Scientist: The target is a plant O-methyltransferase dimerisation domain-containing protein from rosids, with this sequence: MGSDQLEVIVDLKRPKQEESFCYAVQLLSTNILIKSLQATIELGIFDIIAKAGEGAKLSALEIVAQLPTNNLDAVVMVDRILRMLAGHSVLTCSVVADNQRVYSHNNVSKCFVTHEDGVSLGSLISLLDDKVYSDSWGRKCGWRHV

The starting minibinder is: SAIEAQYEKMKALVQNRDGTLAQVEERIVGFERALIDSGASRGSIQAFRLAIPPMRRFIRLQAEKRNGSAEDQAYLARMRRNIINTGKFIVQQQ

Colleague: All structures and outcomes here are computed predictions, not measurements.

Scientist: The first variant swaps binder residues R33→Q, N82→D and Q92→S. R33 has no stable contact, N82 rests against target L127, and Q92 hydrogen-bonds to target D117. Is predicted binding better, worse or equivalent?

Colleague: Equivalent, so the starting design remains our template, the best design so far. D82 still meets L127, S92 loses the hydrogen bond, and binder L61 picks up target V132. The bond from Q92 seems dispensable in this combination.

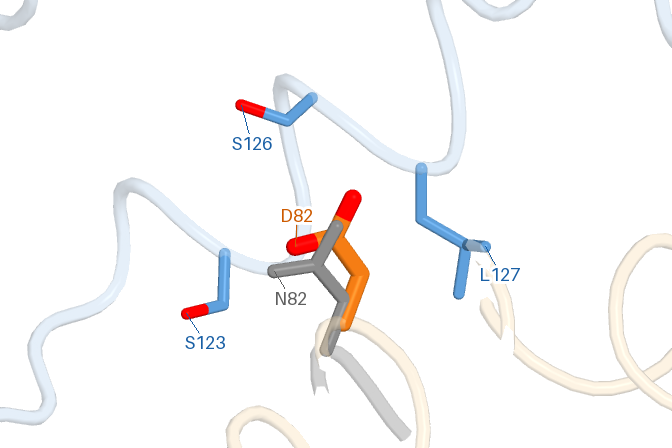
N82→D beside target S123, S126 and L127, with the old side chain gray, the new one orange and target residues blue. Here and below, any dashes link polar atoms that lie close in one sampled model; the text goes by what most predictions agree on, which may be fewer bonds.

Scientist: Do A47→V, P54→E and Q92→P improve binding? A47 grazes target L124, P54 sits against L127, and Q92 bonds to D117.

Colleague: No, predicted binding is far worse, with no reliable placement of the binder. A charge beside a leucine or a proline in helix 4 could be responsible, but the swaps aren't separated.

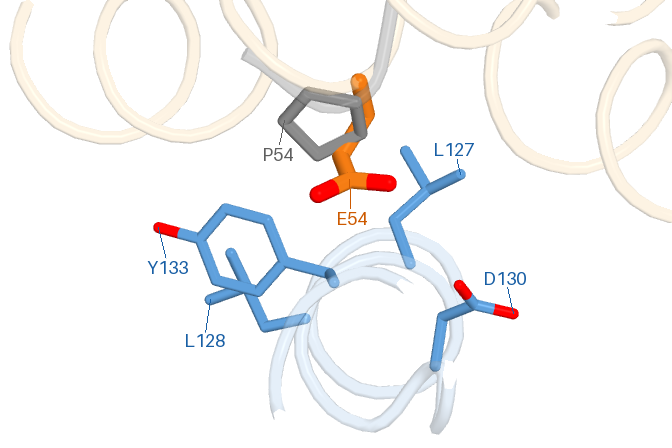
P54→E, laid onto the template's pose, near target L127, L128, D130 and Y133.

Scientist: Can Q92→R alone, replacing that partner of target D117, out-bind the template?

Colleague: Yes, it is predicted to, and it becomes the template. R92 forms a salt bridge with D117 and lies against target H115. A long, positive side chain probably suits this acidic spot on the loop. The gain comes even though binder R60 now sits near a like charge, target K140.

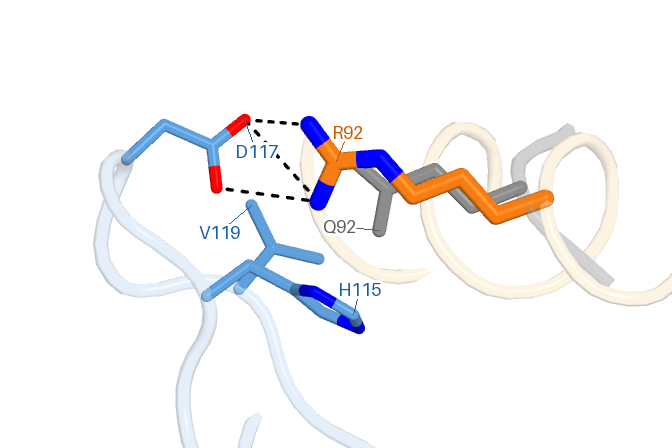
Q92→R with target H115, D117 and V119.

Scientist: How do E8→Q, E26→A and N82→D compare? Neither glutamate has a lasting contact, and N82 touches target L127.

Colleague: Predicted binding is equivalent, so the template stays. D82 keeps that contact, and binder R60 is no longer close to target K140, with no evident benefit.

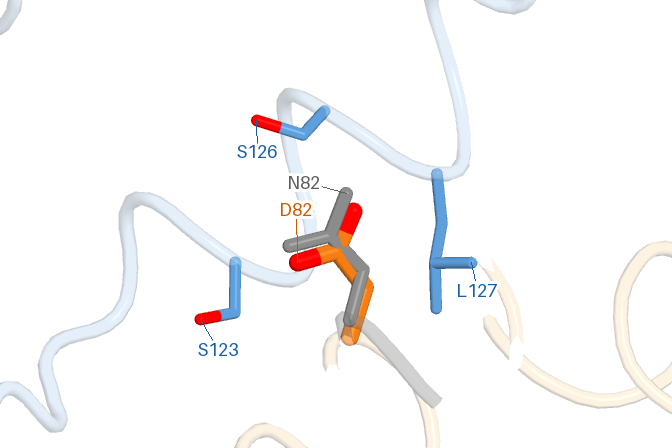
N82→D with target S123, S126 and L127.

Scientist: Do P54→F, M79→L and N85→L help? P54 leans on target L127, M79 only brushes it, and N85 meets V119.

Colleague: Yes, predicted binding improves, and all three enter the template. F54 spans target L127, L128 and Y133, L85 covers V119 and S123, and L79 remains peripheral. Binder T86 gains hydrogen bonds to target S123 and F89 reaches C111, while K88 loses its salt bridge to D117 and R92 leaves H115. Better hydrophobic packing is the likely reason, though this variant can't assign the credit.

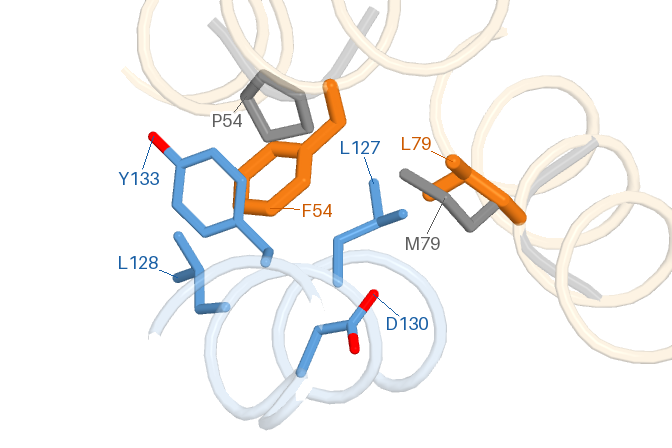
P54→F and M79→L with target L127, L128, D130 and Y133.

Scientist: Can T86→E beat that? T86 hydrogen-bonds to target S123 and the backbone of L124, and also nestles against L124.

Colleague: No, it falls far short in the prediction, and no dependable complex emerges. Threonine seems to fit closely against the target helix, where a longer, charged side chain would be hard to bury.

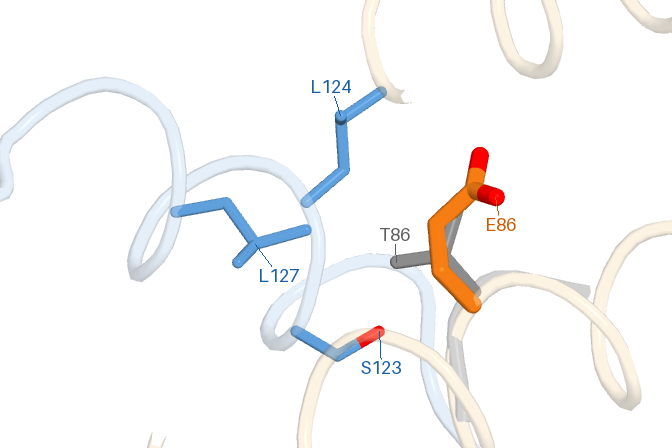
T86→E with target S123, L124 and L127.

Scientist: Evaluate F54→V, which removes the ring touching target L127, L128 and Y133: better, worse or equivalent?

Colleague: A worse predicted binder, so we keep F54. Valine retains L127 and Y133 but loses L128. That suggests this patch needs size or a ring as well as hydrophobicity.

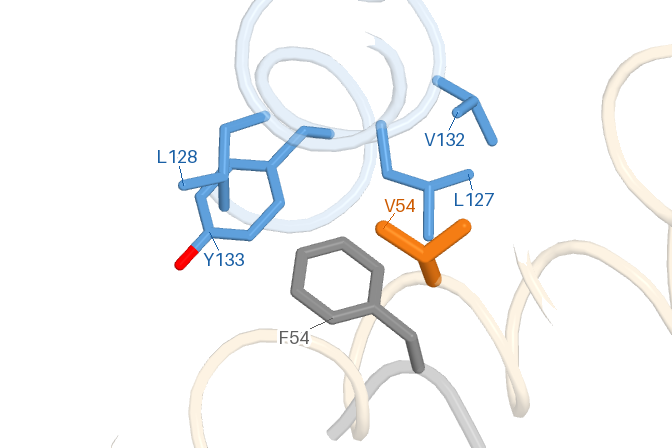
F54→V with target L127, L128, V132 and Y133.

Scientist: Do L79→M, N82→D and L85→N improve things? L79 skims target L127, N82 now touches S123 and L127, and L85 covers V119 and S123.

Colleague: No, they weaken predicted binding. D82 and N85 both lose S123, as do the hydrogen bonds from binder T86, and F89 loses target V119. Binder K88 regains its bridge to D117 and R92 returns to H115, but the fit around S123 apparently matters more.

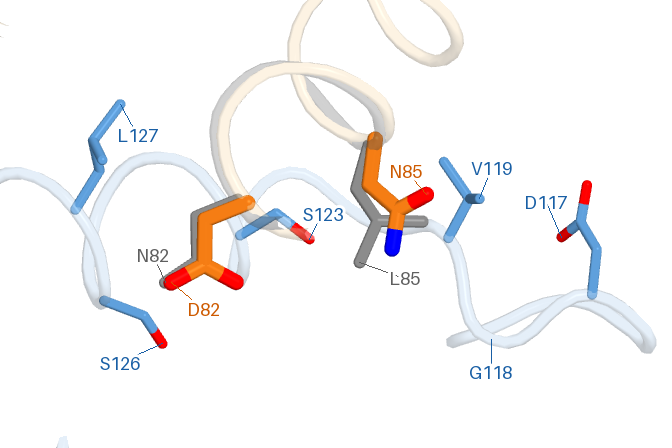
L85→N and N82→D with target residues including V119, S123 and L127.

Scientist: Can A47→L, F54→L and R92→T out-bind the template? A47 lies at the edge of target L124, F54 covers L127, L128 and Y133, and R92 pairs with D117 and touches V119.

Colleague: No, predicted binding falls far short, and the binder's position is uncertain. Losing both the ring and the salt bridge is a plausible cause, though extra bulk at 47 could contribute.

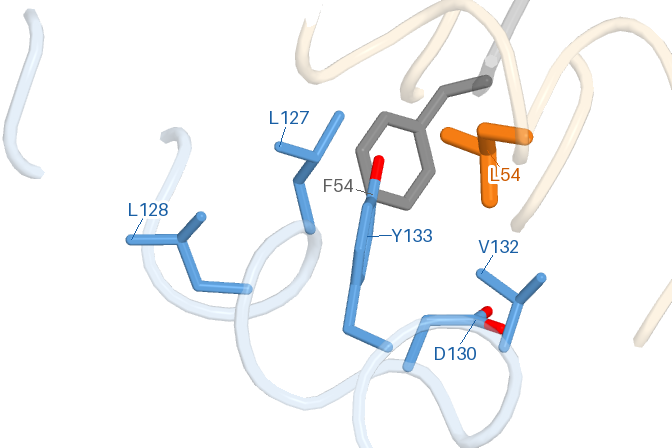
F54→L with target residues including L127, L128 and Y133.

Scientist: How would you rate L50→Y, T86→N and R92→L? L50 contacts target L124, T86 bonds to S123 and L124, and R92 bridges to D117.

Colleague: As a far worse predicted binder, with no trustworthy arrangement to inspect. Larger residues may crowd L124, and leucine cannot form a salt bridge.

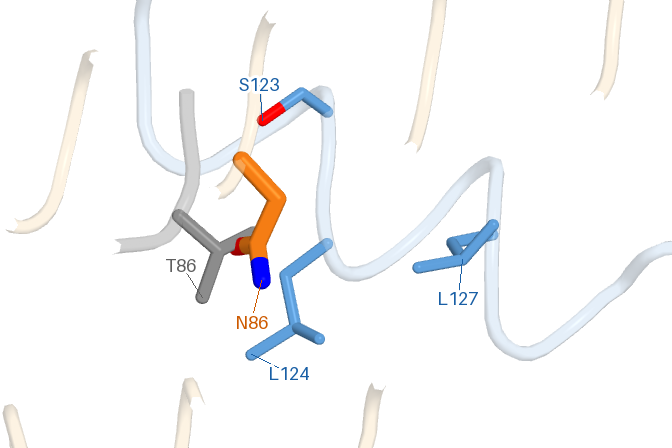
T86→N with target S123, L124 and L127.

Scientist: Do F54→I, N82→T and F89→L strengthen binding? F54 and N82 share target L127, while F89 lies across C111, V119, S120 and L121.

Colleague: No, it is expected to be much weaker, and no convincing pose is found. Smaller aliphatic side chains may leave gaps where the two rings sat, but the effect at 89 isn't isolated.

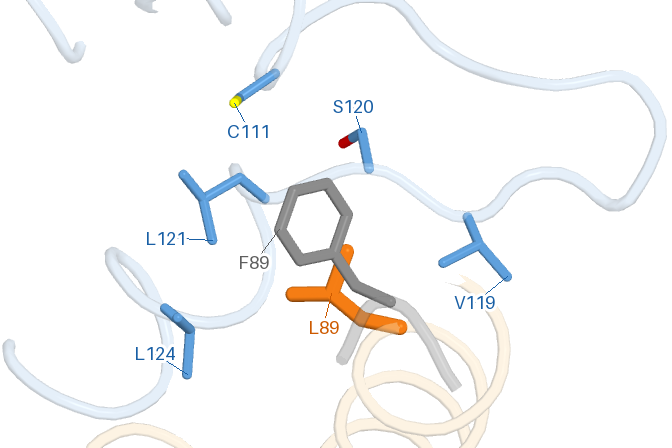
F89→L with target C111, V119, S120, L121 and L124.

Scientist: Can Y75→L do better than the template? Y75 hydrogen-bonds to target D130 and rests on both D130 and V132.

Colleague: No, its predicted binding falls short. Leucine keeps only V132. Binder R78 forms a salt bridge with D130 instead, but that apparently doesn't replace tyrosine's hydroxyl and ring.

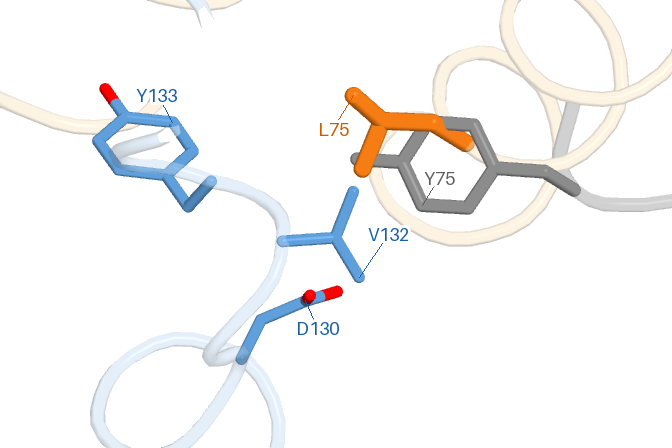
Y75→L with target D130, V132 and Y133.

Scientist: Take F54→P, N82→K and R92→S. F54 covers target L127, L128 and Y133, N82 meets S123 and L127, and R92 pairs with D117. Better, worse or equivalent?

Colleague: Far worse in predicted binding. K82 touches L127, hydrogen-bonds to target S126 and bridges to D130. Binder L79 also reaches D130, and K88 pairs with D117. But S92 has no stable partner, L85 loses target S123, and F89 loses C111. P54 touches the same residues as the ring did, presumably less fully. New polar contacts need not make up for lost ones or for poorer packing.

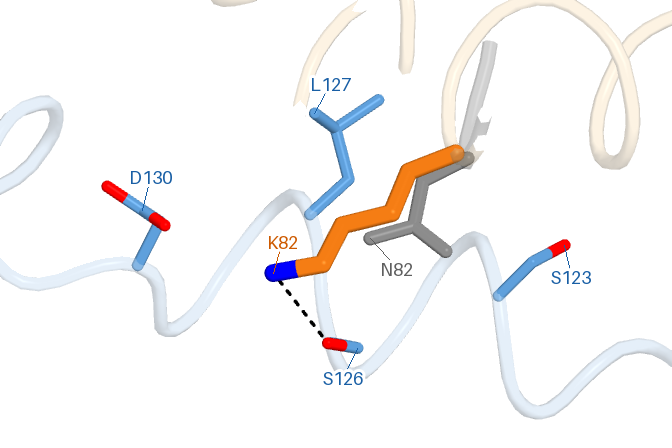
N82→K with target S123, S126, L127 and D130.

Scientist: Do V14→A, R57→M and K65→L improve binding? In the template, R57 lies against target V132, and the other two have no consistent contact.

Colleague: Yes, according to the prediction, and this becomes the template. M57 settles against target Y133, while A14 and L65 stay off the interface. A flexible, nonpolar methionine plausibly suits that ring, but the other swaps could be helping indirectly.

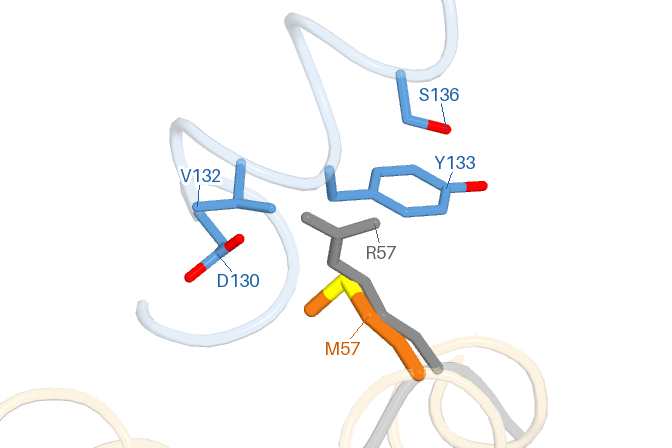
R57→M with target D130, V132, Y133 and S136.

Scientist: Can L61→F, N82→S and L85→N out-bind it? L61 grazes target V132, N82 touches S123 and L127, and L85 covers V119 and S123.

Colleague: No, predicted binding falls far short, with no clear placement. Both variants that restore N85 do worse, hinting that leucine matters there, although each carries other swaps.

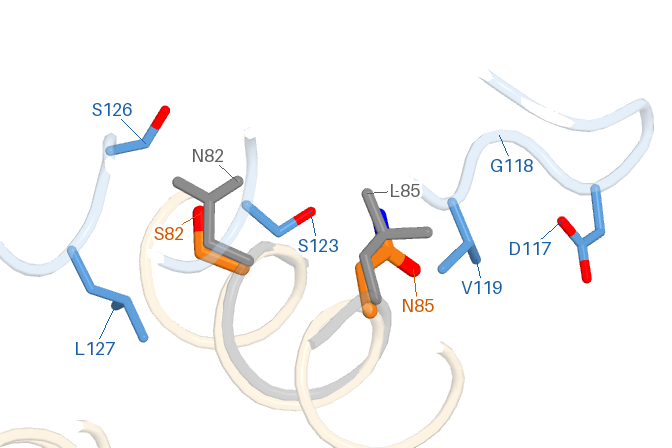
L85→N and N82→S with target residues including V119, S123 and L127.

Scientist: What is the verdict on L61→S, L79→I and R92→P? The leucines lightly touch target V132 and L127, respectively, and R92 engages D117 and V119.

Colleague: A far worse predicted binder, whose contacts can't be read reliably. Proline removes the salt bridge and may disturb the end of helix 4, though its share of the loss is unknown.

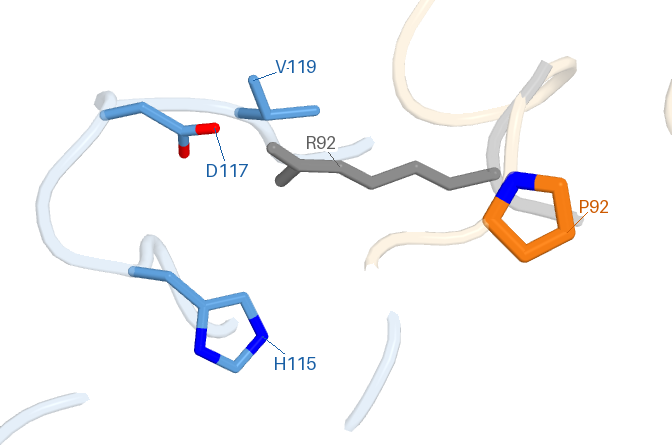
R92→P, laid onto the template's pose, near target H115, D117 and V119.

Scientist: Do F54→P, N82→H and R92→S help? F54 still spans target L127, L128 and Y133, N82 meets S123 and L127, and R92 pairs with D117.

Colleague: No, they make modelled binding much worse. P54 loses L128, H82 touches target S126 and L127, and S92 only brushes V119. Binder M57 shifts from target Y133 to S136, L85 leaves S123, and T86 loses its backbone bond to S123. A new bridge from binder E64 to target R139 apparently cannot offset all that.

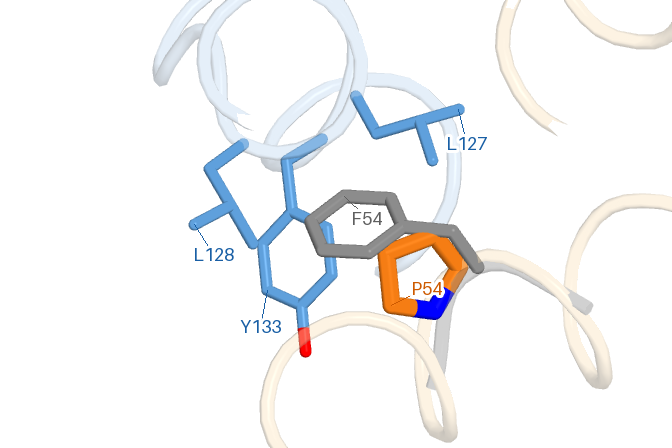
F54→P, with the old binder laid onto the new pose, near target L127, L128 and Y133.

Scientist: Can A47→K out-bind the template? The alanine only just reaches target L124.

Colleague: No, it is predicted to fall short. K47 finds no steady partner, and binder L50 loses L124, although M57 and L61 gain target V132. The long, charged side chain may nudge helix 3 out of place.

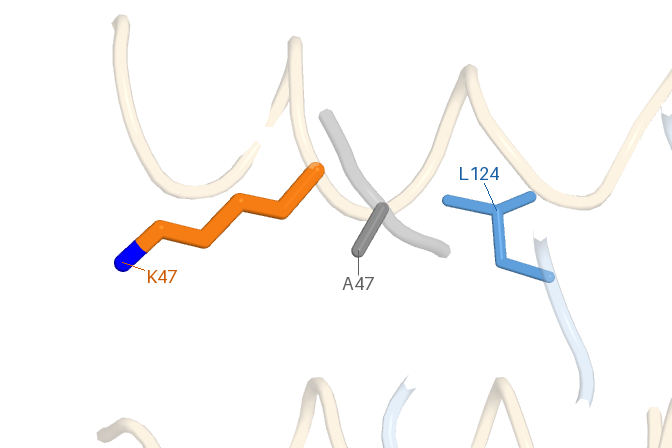
A47→K beside target L124.

Scientist: Which design comes out best overall?

Colleague: The current template, carrying V14→A, P54→F, R57→M, K65→L, M79→L, N85→L and Q92→R. It is predicted to bind far better than the start, with a confidently modelled interface.

Its sequence is: SAIEAQYEKMKALAQNRDGTLAQVEERIVGFERALIDSGASRGSIQAFRLAIPFMRMFIRLQAELRNGSAEDQAYLARLRRNIILTGKFIVRQQ

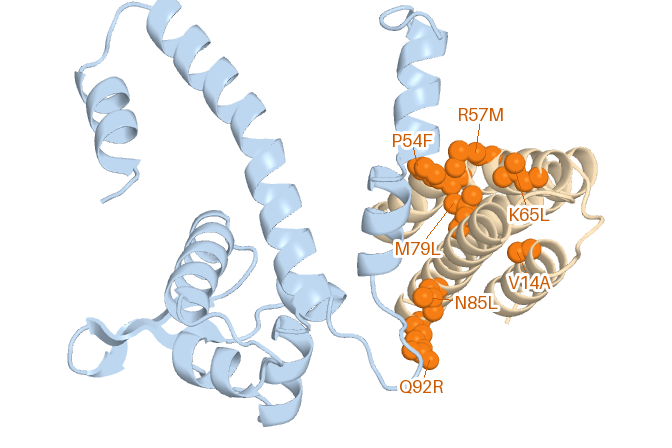
The final complex, with the target pale blue, the binder pale orange and side chains that differ from the start as orange spheres.

Scientist: So what does this target want from a binder?

Colleague: The predictions favor close hydrophobic packing with a few well-placed polar groups. On binder helix 3, that means a large aromatic at 54 over target L127, L128 and Y133, flanked by L50 on L124 and M57 on Y133. On helix 4, they favor tyrosine at 75 for target D130, a small, hydrogen-bonding threonine at 86 for S123 and L124, and arginine at 92 for D117. Binder L85 and F89 cover the loop around target V119. The evidence for 50, 57, 85 and 89 is less direct, since they change only alongside other swaps.

The predictions argue against shrinking the ring at 54, replacing Y75 with leucine, or putting glutamate at 86 or lysine at 47. Proline at 92 is suspect too, as is any new salt bridge that comes at the cost of the central packing.